Interviewer: The target is an amidohydrolase-related domain-containing protein from a Chloroflexota bacterium: MRKIDAFAHILPRRYLDRLDKHLETSITSRQLRYYREGVFGFNPALTDLEARWRAMDTIGEYAQVLVLAVPPLEDVGPPEVAADFARLANDEMADLVAKHPDRFVGFAAALPFNDIDASLLELDRAVDRLGALGSRCSPTCEAHQSTTPASSRSWHASKR

The starting design is a 73-residue minibinder: PSKATQFDQMLMQVIDEQGAILMANEGSDDEAAFERLMKNHKEMTQAILDVMMNGGEPEEAQAKVEAVMKKYQ

Co-folded model of the target and the binder:
Amino acid sequence: MRKIDAFAHILPRRYLDRLDKHLETSITSRQLRYYREGVFGFNPALTDLEARWRAMDTIGEYAQVLVLAVPPLEDVGPPEVAADFARLANDEMADLVAKHPDRFVGFAAALPFNDIDASLLELDRAVDRLGALGSRCSPTCEAHQSTTPASSRSWHASKR
Amino acid sequence: PSKATQFDQMLMQVIDEQGAILMANEGSDDEAAFERLMKNHKEMTQAILDVMMNGGEPEEAQAKVEAVMKKYQ
């Protein structure tokens, strides 16, 4: 019986490429350098599936539930931009789960929490059409989903 | 939580905490402070990755992260 690792953070390749291009024009050069060097680039397993397989194999036989890594979508841009990135991330995580069922058992929907209506719409799409297992949410949303791990809650709580 | 979950949680916590410090210092002209932040961040994340990839325990990685934090205080 394989172990399942809830909340394995990922930066899907198409999502990351588009995010990086967007950030070039939307944040300071100091902040961009932090993301490129300190978040996106330090751990190849976030994006490179071969590197991820090697890291997973070091630990042993387990599968993952995917969750989108930082930054939170509400920090990426205004609501319509965040919603577009949410759709891209969820489509890509769903595709990864479908292509690698021996490694990935599901994903949690990424949601644009700077727009509650868009988040509800995207959650519905992700669950009903993409097979998402649920979502990661803001501290307010976490009060309604008390099973979220403490580290995920800390991740949400440090928004700023 | 599994070892894999604990390592992932440590990495995301480091990223989250260092991102908050960056945001707090966004308007600063202090390049030395920014370089110190980057060094601290890189050493903490590398310490976690090294322990993980060598089959070590999360407790070992946590101790190394704390040592890096003290070094950069």

Where do they meet?

Designer: The binder's first two helices cover a largely hydrophobic patch around target Y34, V39, F42 and V70, bordered by the target's positively charged R30 and R33. All structures and outcomes here are computed predictions, with no assay behind them.

Interviewer: The first trial is M23→Q + F34→V. Binder M23 rests against target Q31, and F34 against target R30 and R33. Is this predicted to strengthen or weaken binding?

Designer: To weaken it greatly. Q23 only grazes target Q31, and V34 keeps target R30 but loses R33. Valine may be too short to cover both arginine stems, though either change could be responsible.

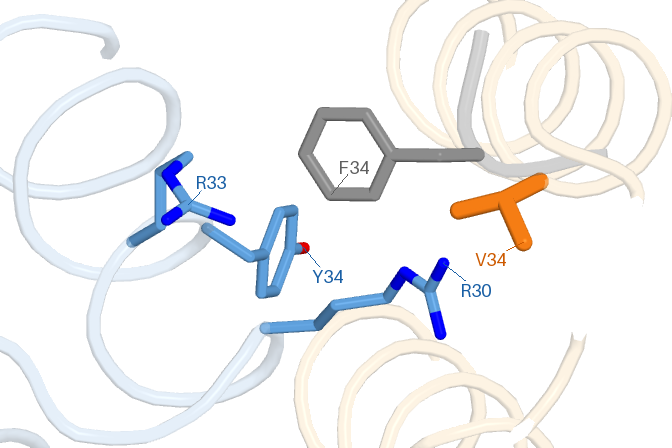
Binder F34→V near target R30, R33 and Y34, with the old side chain gray, the new one orange and target residues blue. Here and below, any dashes link polar atoms that lie close in one sampled model; only those that persist from model to model count as bonds in the text.

Interviewer: Back on the starting design, E31 forms a salt bridge with target R30, and L49 touches target F42 and N43. Does binding rise after E31→Q + L49→Q?

Designer: No, predicted binding falls. Binder Q31 makes only a hydrogen bond to target R30, and Q49 loses target N43. Removing a charge pair and putting an amide against an aromatic ring may both cost something.

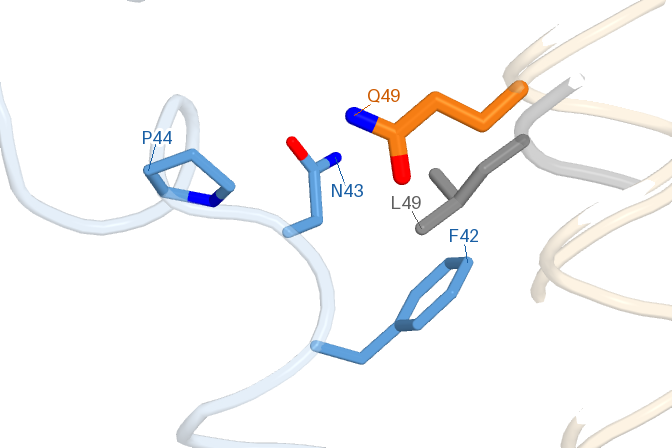
Binder L49→Q near target F42, N43 and P44.

Interviewer: Binder A4 sits against target I59 and Y62. H41 touches target Y34 and G38, hydrogen bonding to the latter's backbone. True or false: with A4→M + H41→N, the design binds less well.

Designer: True, as predicted. M4 adds contact with target D5. N41 keeps the hydrogen bond but stops packing against target G38, and binder K42 loses its salt bridge to target E37. Those losses may outweigh the gain.

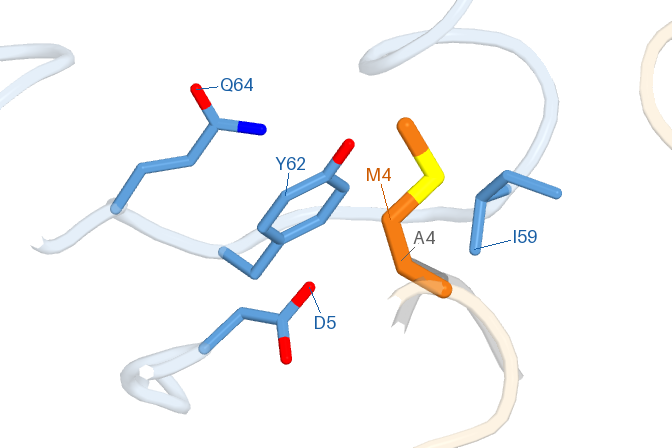
Binder A4→M near target D5, I59 and Y62.

Interviewer: E31→F + L49→F replaces the glutamate paired with target R30 and the leucine against target F42 and N43. Would the complex be more or less stable?

Designer: Much less stable, by prediction. F31 scarcely reaches target R30, while F49 leaves target F42 and merely brushes N43. The rings apparently supply little packing to replace what is lost.

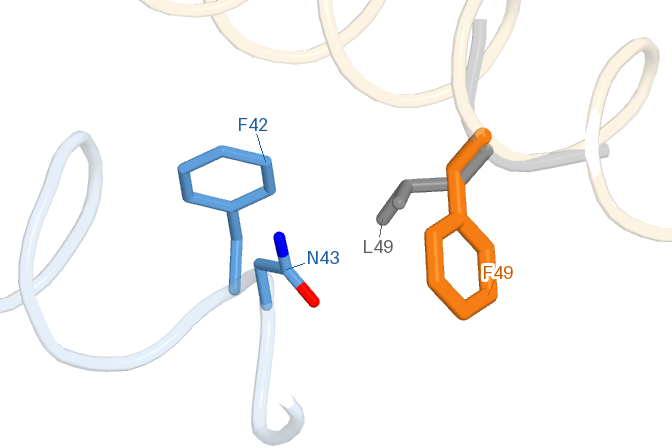
Binder L49→F near target F42 and N43.

Interviewer: Binder E26 hydrogen bonds to target T28, and F34 covers the two target arginines. Does E26→R + F34→A sacrifice binding strength?

Designer: Yes, a great deal of predicted strength. No reliable bound arrangement emerges, so contacts cannot explain it. Adding positive charge near target R30 and removing the ring are both plausible causes.

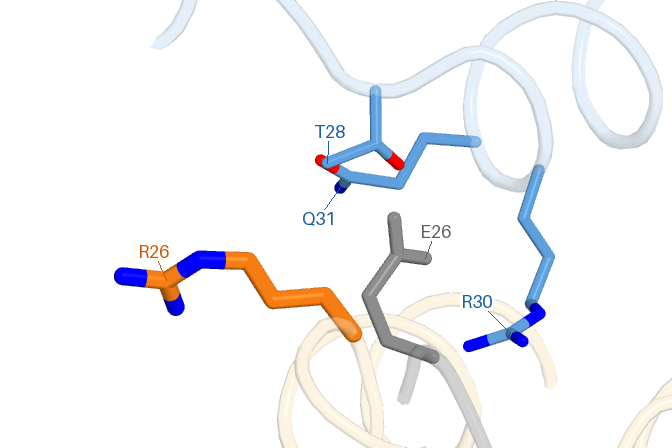
Binder E26→R near target T28, R30 and Q31.

Interviewer: Binder T5 hydrogen bonds to target D5 through both side chain and backbone. Is T5→V + F34→V, again replacing the ring against the arginines, predicted to strengthen or weaken binding?

Designer: To weaken it sharply, so the starting design stays. The binder's placement is too uncertain to read contacts. Valine lacks threonine's hydroxyl, but F34→V also appears in an earlier large drop, so I can't single out position 5.

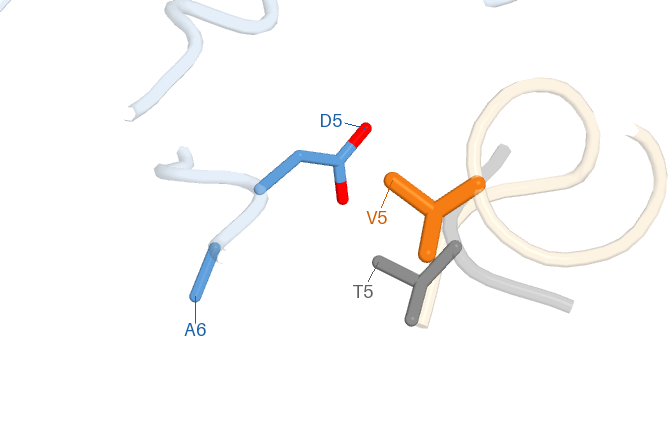
Binder T5→V near target D5 and A6.

Interviewer: Neither D16 nor N40 on the binder has a steady target contact. Does binding rise after D16→Q + N40→E?

Designer: Yes, predicted binding rises, and both changes carry forward. Q16 lies against target V70, E40 has no steady partner, and binder E26 switches its hydrogen bond from target T28 to Q31. A longer, neutral side chain probably suits hydrophobic V70 better than aspartate, although its effect isn't isolated.

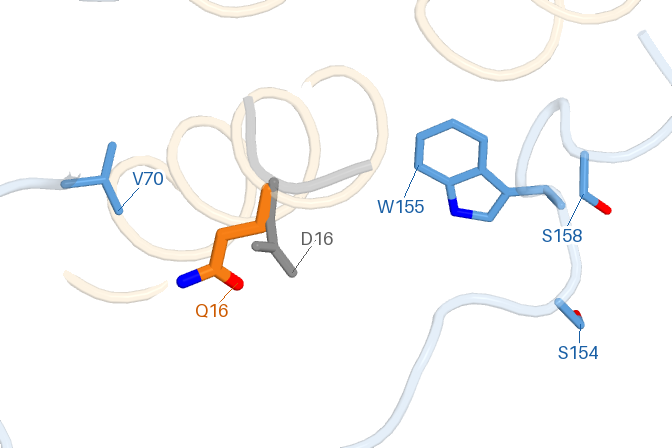
Binder D16→Q near target V70, S154 and W155.

Interviewer: In that design, M12 touches target H9, E26 bonds to target Q31, and F34 still covers the arginines. True or false: M12→R + E26→N + F34→W binds less well than the best design so far.

Designer: True, it is predicted to bind less well. R12 and W34 keep the old partners, and N26 hydrogen bonds to target T28 and R30. However, binder D8 and G19 lose hydrogen bonds to target H9 and Y34 respectively, and binder I15 leaves target V39. The larger side chains may disturb how the first helix sits.

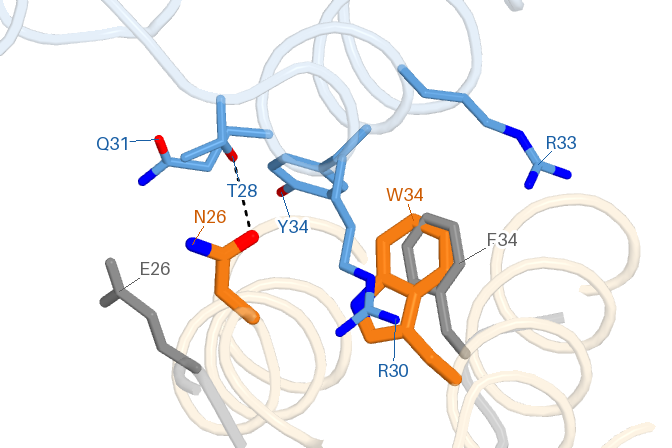
Binder E26→N + F34→W near target T28, R30, Q31 and R33.

Interviewer: Binder I15 touches target V39, F42 and V70, with a backbone hydrogen bond to Y34. H41 meets target Y34 and G38. Would I15→Y + H41→M make the complex more or less stable?

Designer: More stable in the prediction, and both changes are kept. The binder shifts, and Y15 retains those partners except F42. M41 gives up histidine's hydrogen bond but spans target Y34, G38, V39 and F42. Flexible, nonpolar methionine seems to fill this patch well alongside tyrosine.

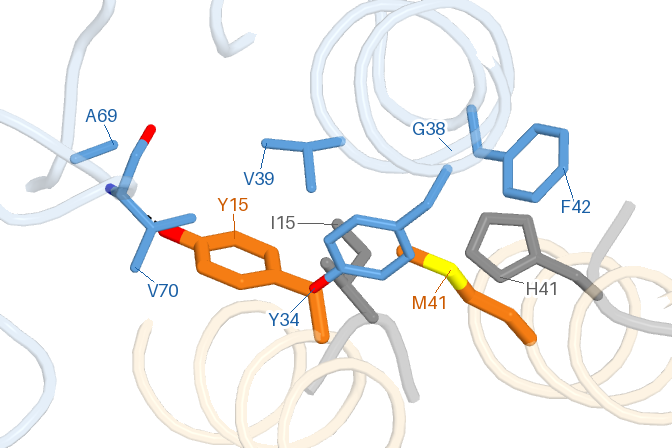
Binder I15→Y + H41→M near target Y34, G38, V39, F42 and V70.

Interviewer: Binder E17 and I48 make no lasting contact with the target. Does E17→Y + I48→L sacrifice binding strength?

Designer: No, predicted strength is about the same, and the changes aren't adopted. Y17 just skims target S154 and L48 finds no partner, which probably explains why little happens.

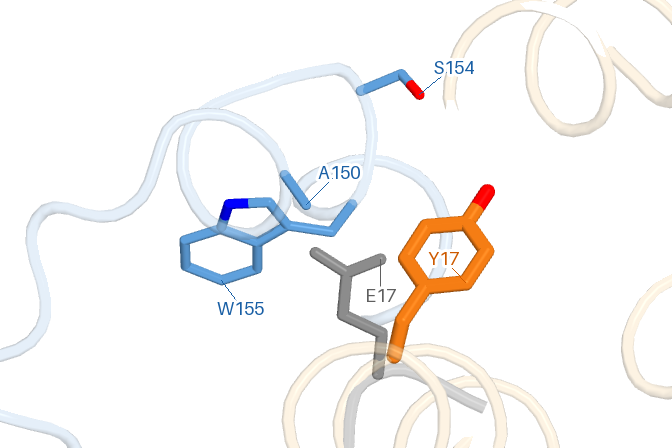
Binder E17→Y near target A150, S154 and W155.

Interviewer: Binder F34 lies along target R30 and R33, while E59, in the third helix, has no steady target partner. Is F34→D + E59→Q predicted to strengthen or weaken binding?

Designer: To weaken it greatly. D34 forms a salt bridge with target R30 but leaves R33, and binder E31 and S28 lose their bonds to R30. Q59 remains out of contact. The new charge seems to displace existing interactions while giving up nonpolar coverage.

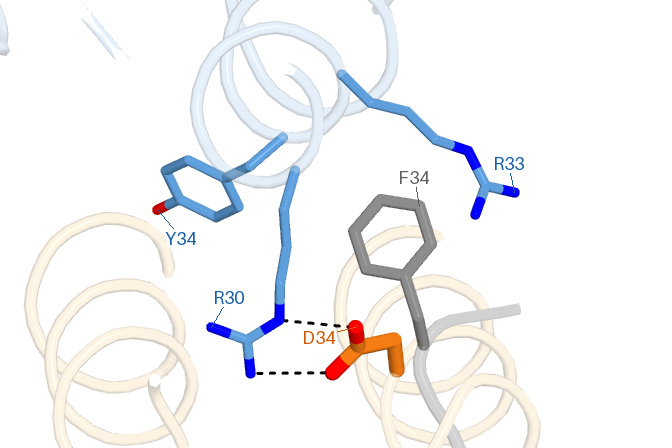
Binder F34→D near target R30, R33 and Y34.

Interviewer: Binder Q16 now hydrogen bonds to the backbone of target P139, and binder Q62 has no regular contact. Does binding rise after Q16→F + Q62→H?

Designer: No, predicted binding stays about flat, so neither is kept. F16 settles against target T140 and H144, and H62 against target W155. The new packing may simply offset the lost hydrogen bond.

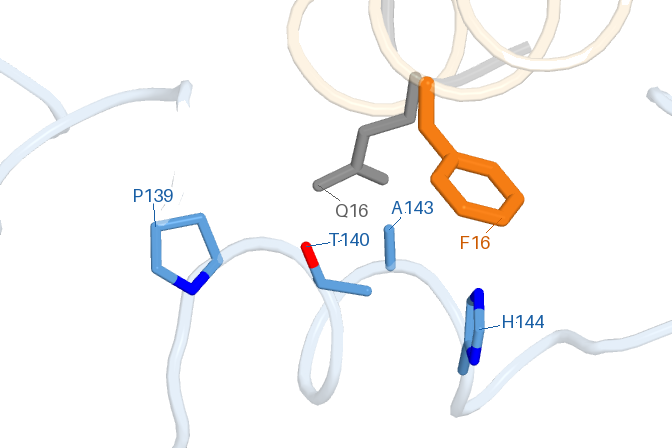
Binder Q16→F near target P139, T140 and H144.

Interviewer: Binder A4 touches target I59 and Y62, Q18 grazes target Y34, and E35 forms a salt bridge with target R33. True or false: A4→V + Q18→T + E35→I binds less well than the best design so far.

Designer: True, and the predicted drop is large. V4 adds target D5 and T18 hydrogen bonds to target R153, but I35 hardly reaches R33. The binder shifts, and its M41 loses target V39 and F42. The missing salt bridge and central packing probably outweigh the additions.

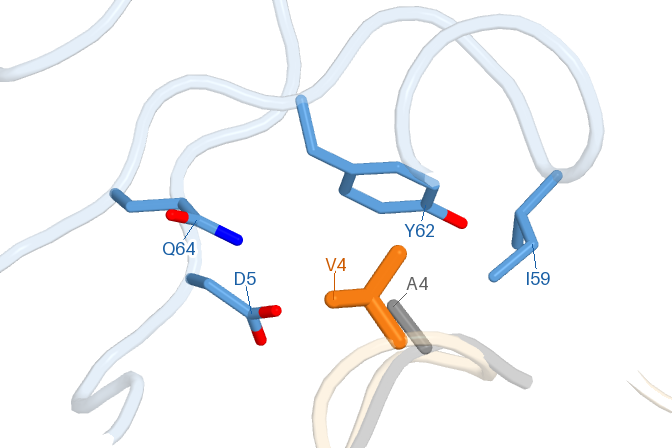
Binder A4→V near target D5, I59 and Y62.

Interviewer: Binder Y15 covers target V39 and V70, while M41 spans target Y34, G38, V39 and F42. With Y15→N + M41→Y, would the complex be more or less stable?

Designer: The modelled complex is far less stable. The binder moves, N15 keeps only its backbone bond to target Y34, and Y41 touches only Y34 and G38. Asparagine is probably too small and polar here, and a rigid ring may not follow the surface as methionine does.

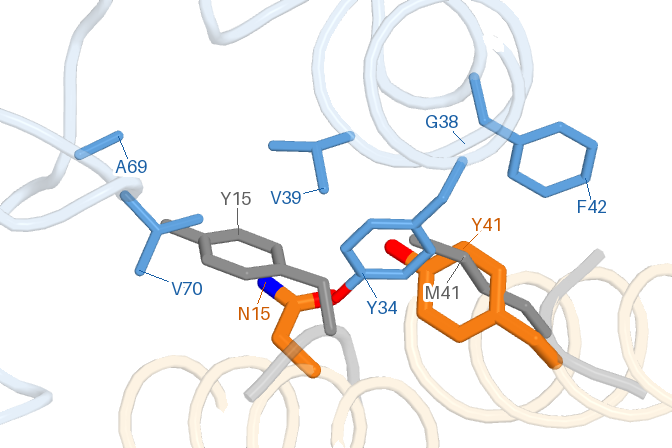
Binder Y15→N + M41→Y near target Y34, V39, F42 and V70.

Interviewer: F34→L + E66→K replaces the binder's ring against the target arginines and a third-helix residue with no steady contact. Does it sacrifice binding strength?

Designer: No, expected strength is preserved, though the best design so far is unchanged. L34 reaches both target R30 and R33, and K66 has no partner. That suggests position 34 needs enough nonpolar reach, but not necessarily a ring.

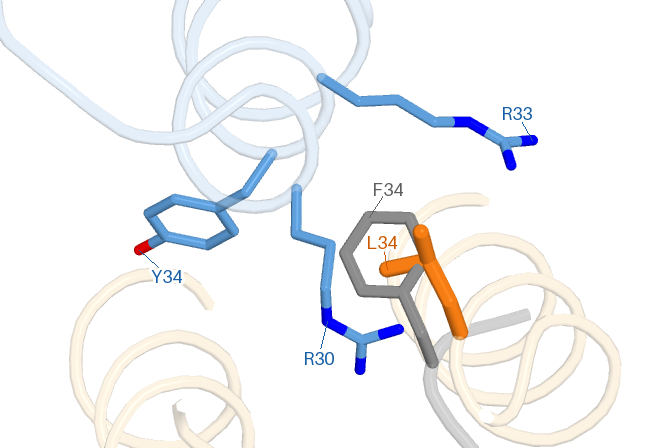
Binder F34→L near target R30, R33 and Y34.

Interviewer: Binder E31 now pairs with both target R30 and R33, while binder E59 and M69 lack steady contacts. Is E31→D + E59→G + M69→K predicted to strengthen or weaken binding?

Designer: To strengthen it, and all three are kept. D31 bridges only to target R30, G59 has no partner, and K69 brushes target R153. The binder shifts, bringing its Q18 and I21 onto R153 too. That repositioning may explain the gain, but no single change can be credited.

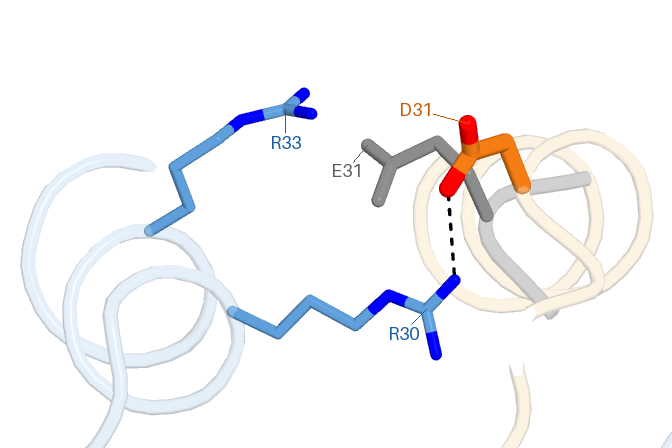
Binder E31→D near target R30 and R33.

Interviewer: Which design is best overall?

Designer: The one carrying I15→Y + D16→Q + E31→D + N40→E + H41→M + E59→G + M69→K. It is predicted to bind far better than the start, with a confidently modelled interface: PSKATQFDQMLMQVYQEQGAILMANEGSDDDAAFERLMKEMKEMTQAILDVMMNGGEPGEAQAKVEAVKKKYQ

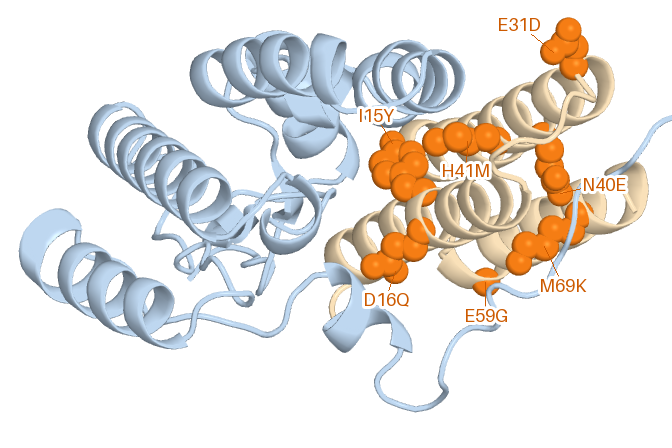
The final complex, with the target pale blue, the binder pale orange and side chains that differ from the start as orange spheres.

Interviewer: What does this target want from a binder?

Designer: The predictions favor substantial, largely nonpolar side chains at binder positions 15 and 41, with tyrosine and methionine together covering target Y34, V39, F42 and V70. Against target R30 and R33, they favor phenylalanine or leucine at binder position 34, flanked by acids at 31 and 35. Binder position 16 accommodates glutamine or phenylalanine. In the final model, binder Q18, I21 and E40 also engage target R153, while binder L22, F34 and L37 gather around target W155.

Because the changes come in groups, lessons about single positions are inferences. Still, the predictions argue against a small or charged residue at binder position 34, removing the acids at 31 or 35, replacing L49 with glutamine or phenylalanine, and trading central hydrophobic packing for contacts at the edge.